Shaping a minibinder for a Morganella NlpC/P60 domain protein

How does a small protein settle onto a surface where charged and oily groups sit side by side? This site on an NlpC/P60 domain-containing protein from Morganella mixes arginines and acidic residues with leucines, tyrosines and histidines. Covering nonpolar surface is generally favorable, but taking water away from a charge is costly unless a partner makes up for it.

The target sequence is: MTLKNSRVCAVSEDDFIASVIGKPWVNRAADMAQMDCWGLIVLYQRHVCGRNIHIPSGYGAGAEFAGCFDEIMPYWTEVSLPSDGVMVAGYYGDHPVHVGIVVGDKVLHSRGENGCVTLDRLITLKRLYTRIEYYEYSGN

The starting binder sequence is: SEAERERLEREYLSRKADKMAVKNRIADIAENGDPDDDESPEEIQFLKEQAQQHLDELYRDYLRKLQ

Here is the predicted structure of the unmutated complex.
């Protein structure tokens, strides 16, 4: 009996990282050739975790990041410790502005305008934002 | 409207304060160091550039909303 939820073939985290490192940031993109910070989360969940997560309804139309973030939060659960695959979110005060994927003591993320996918130290994110928070996908 | 311009300005100044706090913290690390972490000059320069870019983006967004 096949699984009901998904038939996506998962790849290893290392193979995924190798596939996306250096890919250009493109606002609201979510494909393996180019993606923004949220698009990378979608791709990781699909290809490494084997699941299709909830996509904010206005994402493709360019809705504000904070509104899209509010829409996804019912599908994610805040956790206290960074472990592999956890989503990290960067905040200015109460405003979420950036996301990435925890990999060891680093963050895999698509950095933004004129940037690309990199693997940066987690402490670098802690210094660029007023705080960071961690989330695990818990929807469906 | 005048009320809307005032609201946008308050929001801008509030968001700017957070980004300025980050910028100032990075400047302090650059000048005084962090005894618990060995940040390269290249990483410090990167942090400075990113902090300024975030402020510039905020200001551009604010100006766009005033139109």
């Amino acid at each position: 009996m096949t699984l009901k939820n998904s038939r996506v073939c998962a790849v290893s985290e290392d193979d995924f990282i190798a596939s996306v490192i250096g890919k250009p940031w493109v606002n609201r993109a979510a494909d393996m050739a180019q993606m923004d910070c949220w698009g990378l989360i979608v791709l990781y969940q699909r290809h490494v975790c084997g699941r299709n997560i909830h996509i904010p309804s206005g994402y493709g139309a360019g809705a504000e990041f904070a509104g899209c973030f509010d829409e996804i939060m019912p599908y994610w659960t805040e956790v206290s410790l960074p472990s592999d695959g956890v989503m990290v979110a960067g905040y200015y005060g109460d405003h979420p502005v950036h996301v990435g994927i925890v990999v060891g003591d680093k963050v895999l993320h698509s950095r933004g305008e004129n940037g690309c996918v990199t693997l940066d130290r987690l402490i670098t994110l802690k210094r660029l934002y007023t705080r960071i928070e961690y989330y695990e996908y818990s929807g469906n | 409207s005048e009320a809307e311009r005032e609201r946008l300005e308050r929001e801008y100044l509030s968001r700017k304060a957070d980004k300025m706090a980050v910028k100032n913290r990075i400047a302090d690390i650059a000048e005084n160091g962090d005894p618990d972490d060995d940040e390269s000059p290249e990483e410090i320069q990167f942090l400075k550039e990113q902090a300024q870019q975030h402020l510039d983006e905020l200001y551009r967004d604010y100006l766009r909303k005033l139109q």

The binder faces the site with two helices and the loop between them. It has 67 residues, so any higher residue number belongs to the target. Each round makes one or more replacements in the parent, the best binder so far. All structures and binding effects here are computed predictions, and none is an experimental measurement.

What happens if we change aspartate 37 to glutamate and aspartate 38 to asparagine in the loop, along with glutamine 50 to methionine in the second helix? Predicted binding is improved, and this becomes the parent. Glu37 stays against the target's Ile123 but gives up the aspartate's salt bridges to Arg121 and Arg127, while Asn38 just grazes Arg121. Met50 meets the target's Leu128, as glutamine does, with a less polar side chain. That may suit a leucine better, but no single replacement can take the credit.

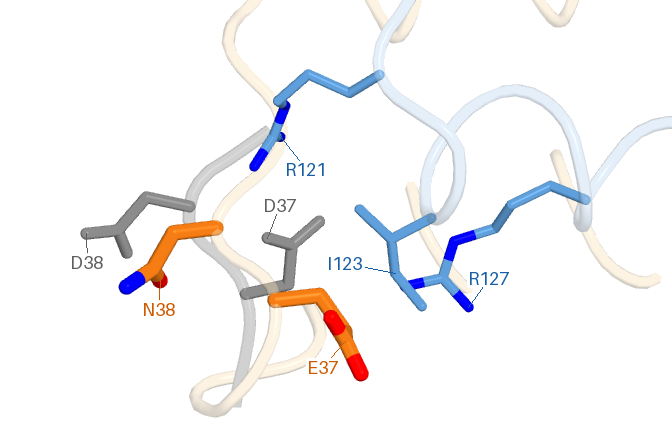
Aspartate 37 to glutamate and aspartate 38 to asparagine, with old side chains gray, new ones orange, and the target's Arg121, Ile123 and Arg127 blue. Each close-up shows one of several predicted models, with close polar atoms joined by dashes; some don't hold up in repeat predictions, and the text doesn't count them.

What about aspartate 18 to leucine, in the first helix? It is predicted to weaken binding greatly, and the parent stays. Leucine keeps the contact with the target's Tyr92 and adds His95, but the binder's Arg15, Lys19 and Val22 lose contacts with His95, Tyr92 and Leu128, respectively. The local gain may come at the cost of how the helix sits.

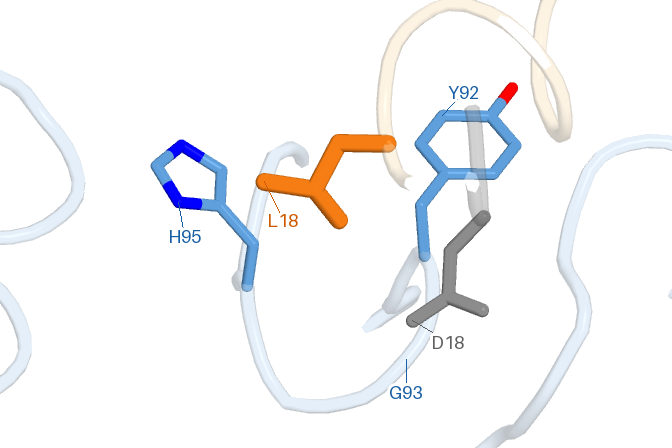
Aspartate 18 to leucine near the target's Tyr92, Gly93 and His95, with the old binder laid onto the new pose.

Suppose we change lysine 19 to arginine and arginine 25 to phenylalanine in the first helix, plus aspartate 34 to asparagine in the loop? Predicted affinity falls sharply, so all are dropped. Arg19 leaves the target's Tyr92, and Asn34 loses the salt bridge to Arg127. Phe25 lies against Arg127 but cannot supply arginine's hydrogen bonds to the target backbone at Arg127 and Tyr129. Any of these losses could contribute.

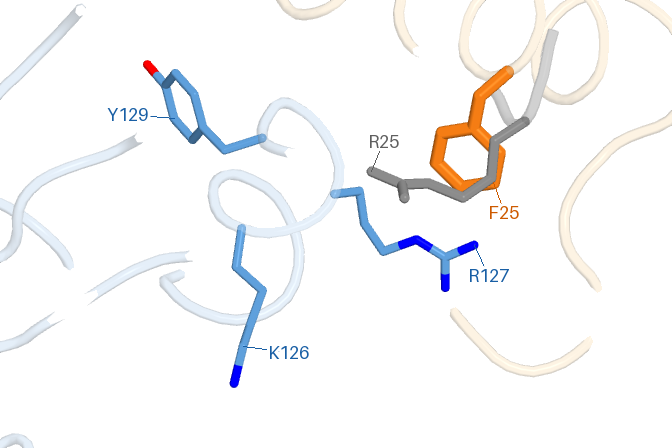
Arginine 25 to phenylalanine, beside the target's Lys126, Arg127 and Tyr129.

How does histidine 54 to methionine fare in the second helix? It comes out behind in the prediction and is set aside. Methionine still touches the target's Tyr92 and Tyr129 and also reaches Leu128, but the hydrogen bond to Tyr92 disappears. A polar ring seems to suit these tyrosines better than a flexible, oily chain.

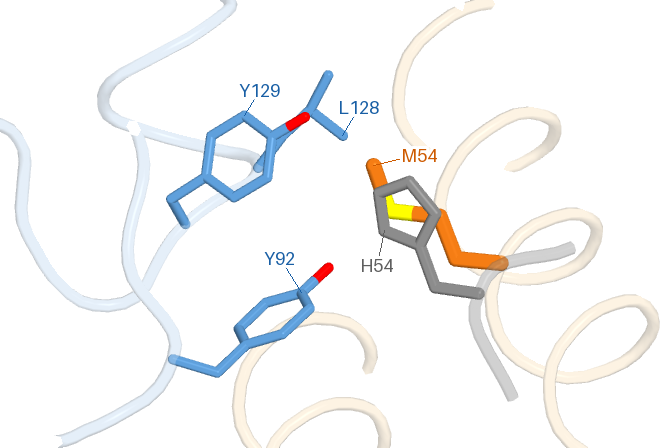
Histidine 54 to methionine, with the target's Tyr92, Leu128 and Tyr129.

And isoleucine 26 to threonine, in the first helix? Predicted binding is essentially unchanged, and we keep the parent. Isoleucine only brushes the target's Arg127 and Leu128, and threonine only brushes Arg127, so little appears to be at stake.

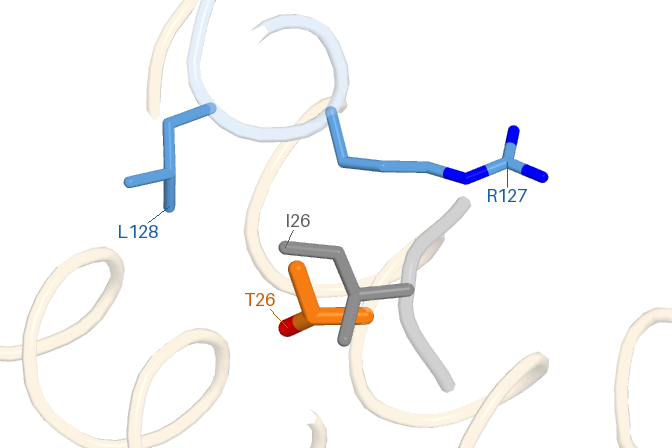
Isoleucine 26 to threonine, near the target's Arg127 and Leu128.

What would you expect from lysine 19 to histidine, in the same helix? It is predicted to strengthen binding, and His19 joins the parent. Both side chains rest on the target's Tyr92, but a compact, mostly neutral ring may fit there better. Elsewhere, the binder's Arg25 gains a contact with Arg127 and its Asp36 gains a salt bridge to it, so the benefit may be partly indirect.

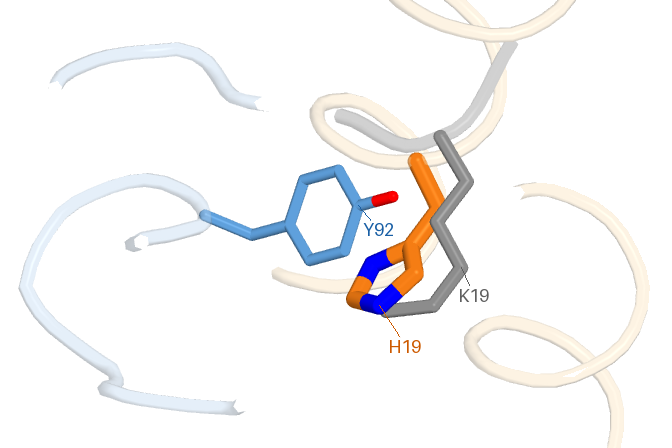
Lysine 19 to histidine, next to the target's Tyr92.

What does leucine 47 to glutamine do in the second helix? Predicted affinity holds about level, so leucine stays. Glutamine keeps contact with the target's Thr124 and Arg127, lets go of Leu128 and forms a hydrogen bond to Thr124. Meanwhile the binder's Glu43 loses its own hydrogen bond to that threonine, and the gains and losses plausibly cancel.

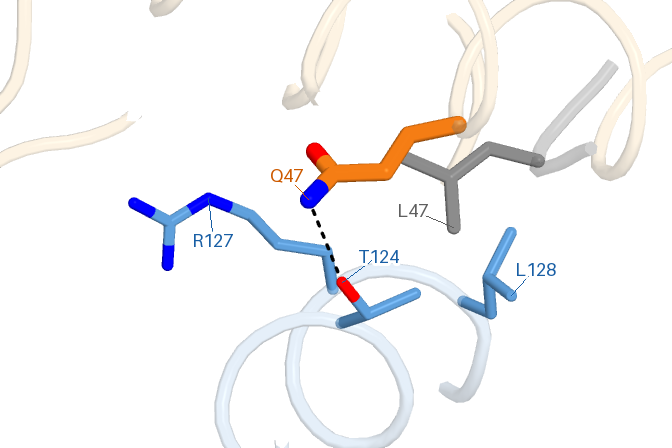
Leucine 47 to glutamine, with the target's Thr124, Arg127 and Leu128.

How about asparagine 38 to lysine, in the loop? It comes out roughly even in the prediction and is not adopted. Either residue forms a backbone hydrogen bond with the target's Arg121, which may be why the choice of side chain matters little.

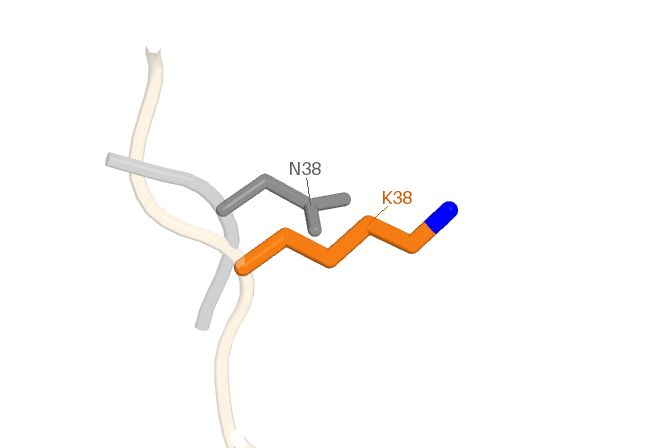
Asparagine 38 to lysine, with no target residue close enough to be drawn.

One position along, what follows from glutamate 39 to phenylalanine? Predicted affinity rises, and Phe39 is carried forward. A salt bridge to the target's Arg127 gives way to a ring lying across Ile123, Thr124 and Arg127. Exposed salt bridges compete with water, so covering this patch may be worth more. The binder's Gln53 also gains a hydrogen bond to the backbone of Arg111.

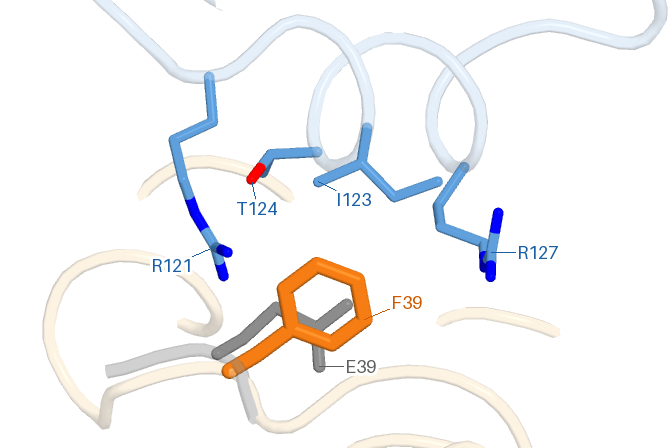
Glutamate 39 to phenylalanine, with the target's Arg121, Ile123, Thr124 and Arg127.

What is the effect of arginine 15 to leucine, in the first helix? Predicted binding is about the same, and the parent stands. Both residues lean on the target's His95, suggesting that this contact does not need a positive charge.

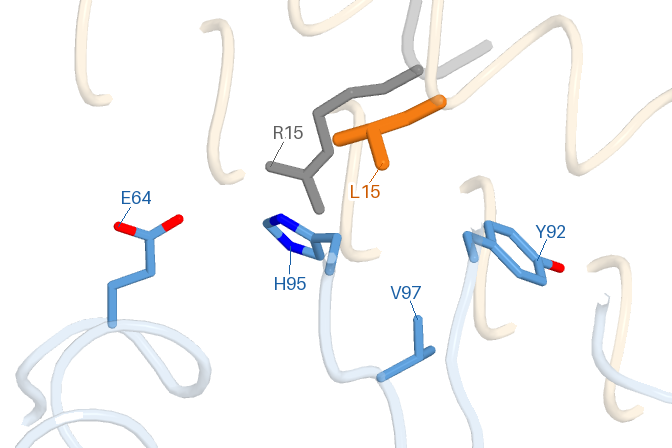
Arginine 15 to leucine, with the target's Glu64, Tyr92, His95 and Val97.

What if the second helix takes phenylalanine 46 to glutamine, methionine 50 to arginine and glutamine 53 to histidine together? The set is predicted to diminish binding severely and is discarded. Phe46 spans the target's His109, Arg111, Asp120, Thr124 and Leu125, whereas glutamine retains only Arg111. Arg50 forms a salt bridge with Asp120 but brings its positive charge close to that of Arg111. His53 loses the hydrogen bonds to the target backbone at Arg111 and Glu113. These possible costs cannot be separated here.

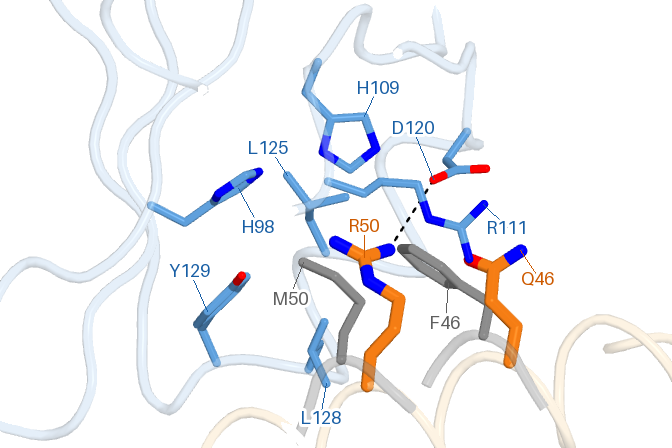
Methionine 50 to arginine and phenylalanine 46 to glutamine, among target residues including His98, His109, Arg111, Asp120 and Leu128.

Back in the loop, where does phenylalanine 39 to tryptophan lead? Predicted binding is reduced, so phenylalanine remains. The larger ring meets the same target residues, Ile123, Thr124 and Arg127, while the binder's Glu43 loses its hold on Thr124 and its Phe46 leaves His109. The extra bulk may be nudging its neighbors aside.

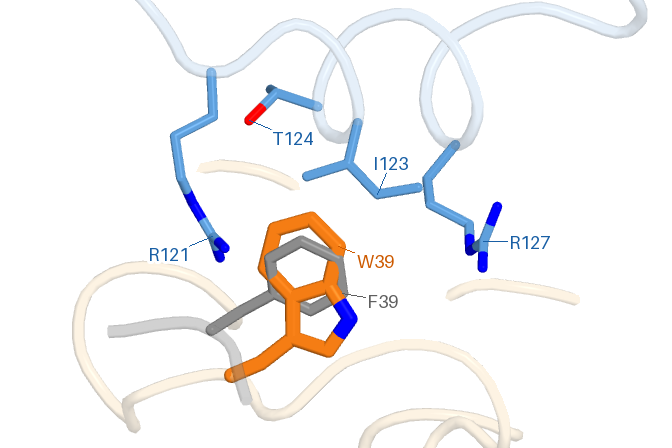
Phenylalanine 39 to tryptophan, beside the target's Arg121, Ile123, Thr124 and Arg127.

And histidine 19 to phenylalanine, in the first helix? This comes out behind in the prediction, and histidine is kept. Phenylalanine reaches beyond the target's Tyr92 to His95 and Val97, but the binder's Val22, Arg25 and Phe39 each lose contact with part of the site. Histidine's advantage may therefore involve its size or polarity as well as its ring.

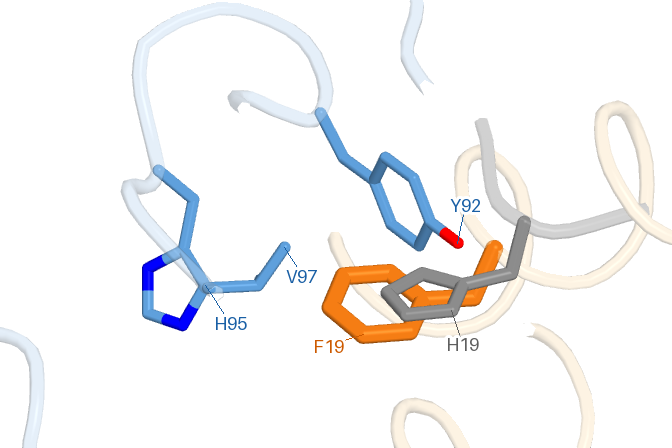
Histidine 19 to phenylalanine, with the target's Tyr92, His95 and Val97.

How would methionine 50 to aspartate behave in the second helix? Predicted affinity falls steeply, and the parent is retained. Methionine touches the target's His98, Arg111 and Leu128, while the shorter aspartate keeps only Leu128 and makes no salt bridge to Arg111. Lost reach and an unpaired charge beside a leucine are the likely costs.

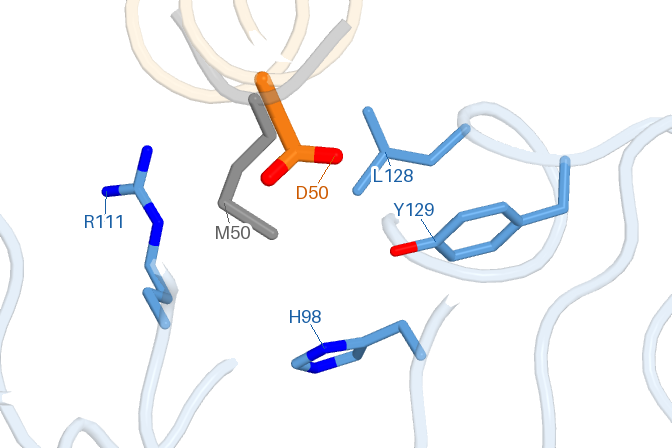
Methionine 50 to aspartate, with the target's His98, Arg111, Leu128 and Tyr129.

What comes of arginine 15 to leucine and isoleucine 29 to aspartate in the first helix, with phenylalanine 46 to serine in the second? Predicted binding is greatly reduced, and none is kept. Leu15 still meets the target's His95, Asp29 swaps a nonpolar contact with Arg127 for a salt bridge, and Ser46 makes no lasting contact at all. Since Leu15 alone changes little, suspicion falls on the other two, without settling their shares.

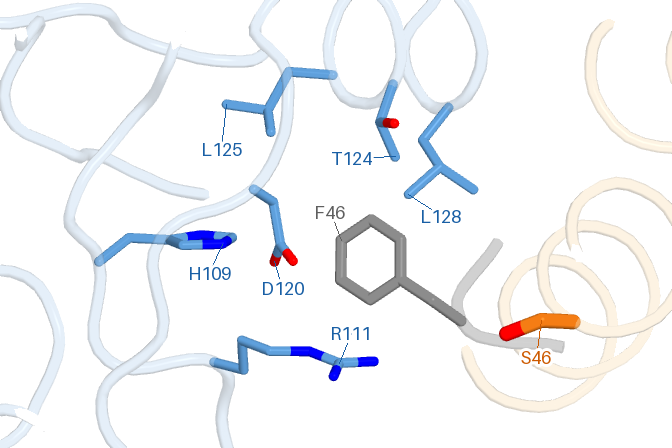
Phenylalanine 46 to serine, with the target's His109, Arg111, Asp120, Thr124, Leu125 and Leu128.

What about isoleucine 29 to glutamate on its own? It is predicted to weaken binding, so isoleucine stays. Glutamate forms a salt bridge with the target's Arg127, but the binder's Arg25 stops resting against that arginine, faces its like charge and loses a hydrogen bond to the Tyr129 backbone. At this spot, Arg127 seems better served by a nonpolar neighbor.

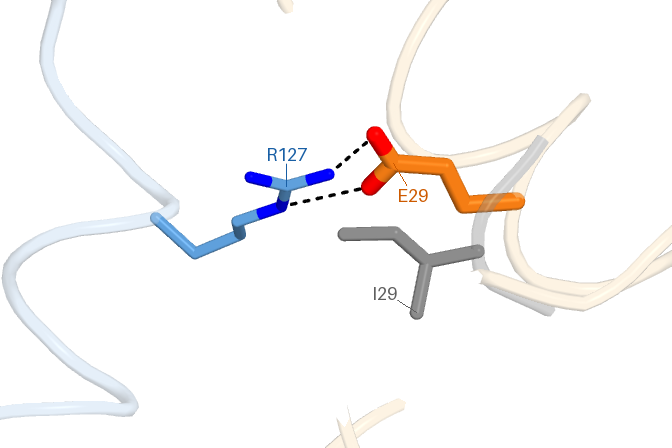
Isoleucine 29 to glutamate, next to the target's Arg127.

What happens when glutamate 37 to aspartate restores the starting residue in the loop? Predicted binding is practically unchanged, and Glu37 remains. In the present parent, glutamate touches the target's Ile123 and has a salt bridge to Arg121, and aspartate does both too. This hints that the first round's gain owes more to its other replacements, although the surroundings have since changed.

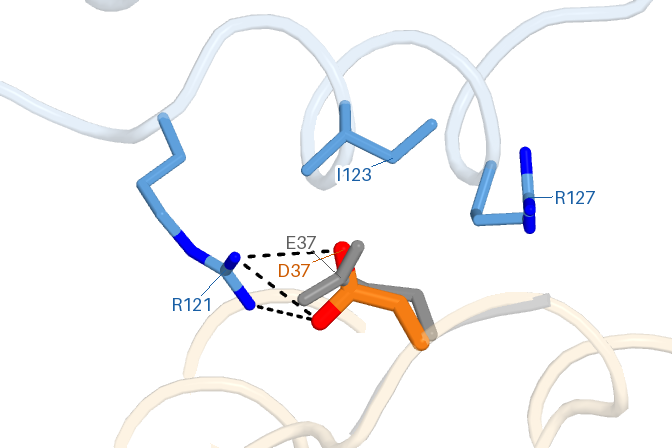
Glutamate 37 to aspartate, with the target's Arg121, Ile123 and Arg127.

And if glutamate 37 to aspartate comes with glutamate 43 to tyrosine and histidine 54 to asparagine, both in the second helix? The combination comes out far behind in the prediction and is dropped. Asp37 keeps its salt bridge to the target's Arg121, whereas Tyr43 loses that pairing but still hydrogen bonds to Thr124. Asn54 hydrogen bonds to Tyr92, but gives up histidine's fit among Tyr92, Val97, His98 and Tyr129 and its hydrogen bond to Tyr129. As Asp37 alone is neutral in effect, one or both helix replacements are probably responsible.

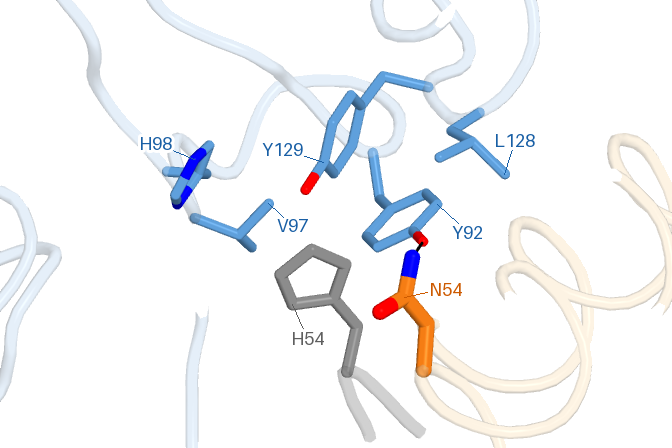
Histidine 54 to asparagine, with the target's Tyr92, Val97, His98, Leu128 and Tyr129.

The best design overall therefore carries lysine 19 to histidine, aspartate 37 to glutamate, aspartate 38 to asparagine, glutamate 39 to phenylalanine and glutamine 50 to methionine. It comes out far ahead of the start in the prediction, and its interface is modelled with confidence.

Its sequence is: SEAERERLEREYLSRKADHMAVKNRIADIAENGDPDENFSPEEIQFLKEMAQQHLDELYRDYLRKLQ

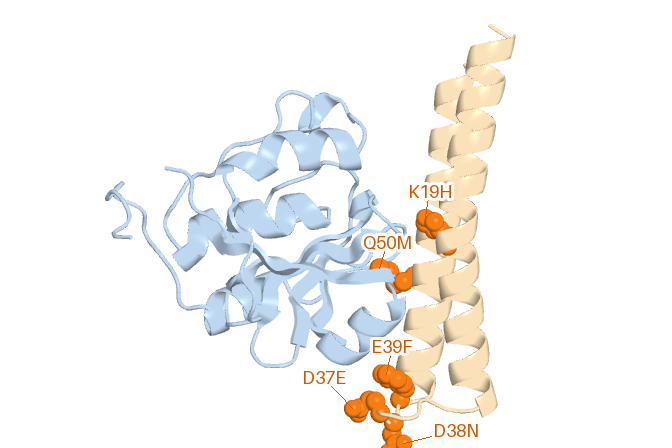
The whole final complex, with the target pale blue, the binder pale orange and the side chains that differ from the start as orange spheres.

So what does this target want from a binder? The predictions favor nonpolar side chains over much of the site, even beside its arginines. The binder's Phe39 covers the target helix around Ile123 and Thr124, its Phe46 and Met50 lie against Arg111 and nearby histidines and leucines, and its Ile29 rests on Arg127. Near the target's Tyr92, histidine is preferred at binder positions 19 and 54 over the alternatives tried.

The favored design also keeps specific polar partners. The binder's Arg25 and Gln53 hydrogen bond to the target backbone, and its Asp34 and Glu43 pair with Arg127 and Arg121, respectively, though the evidence for these comes only from combined replacements. Binder positions 15, 26, 37, 38 and 47 tolerate the single changes tried.

The predictions argue against charge at binder positions 29 and 50, leucine at 18, larger rings at 19 and 39, and probably small or polar residues at 46. A new salt bridge or contact is best judged together with what the neighboring residues lose.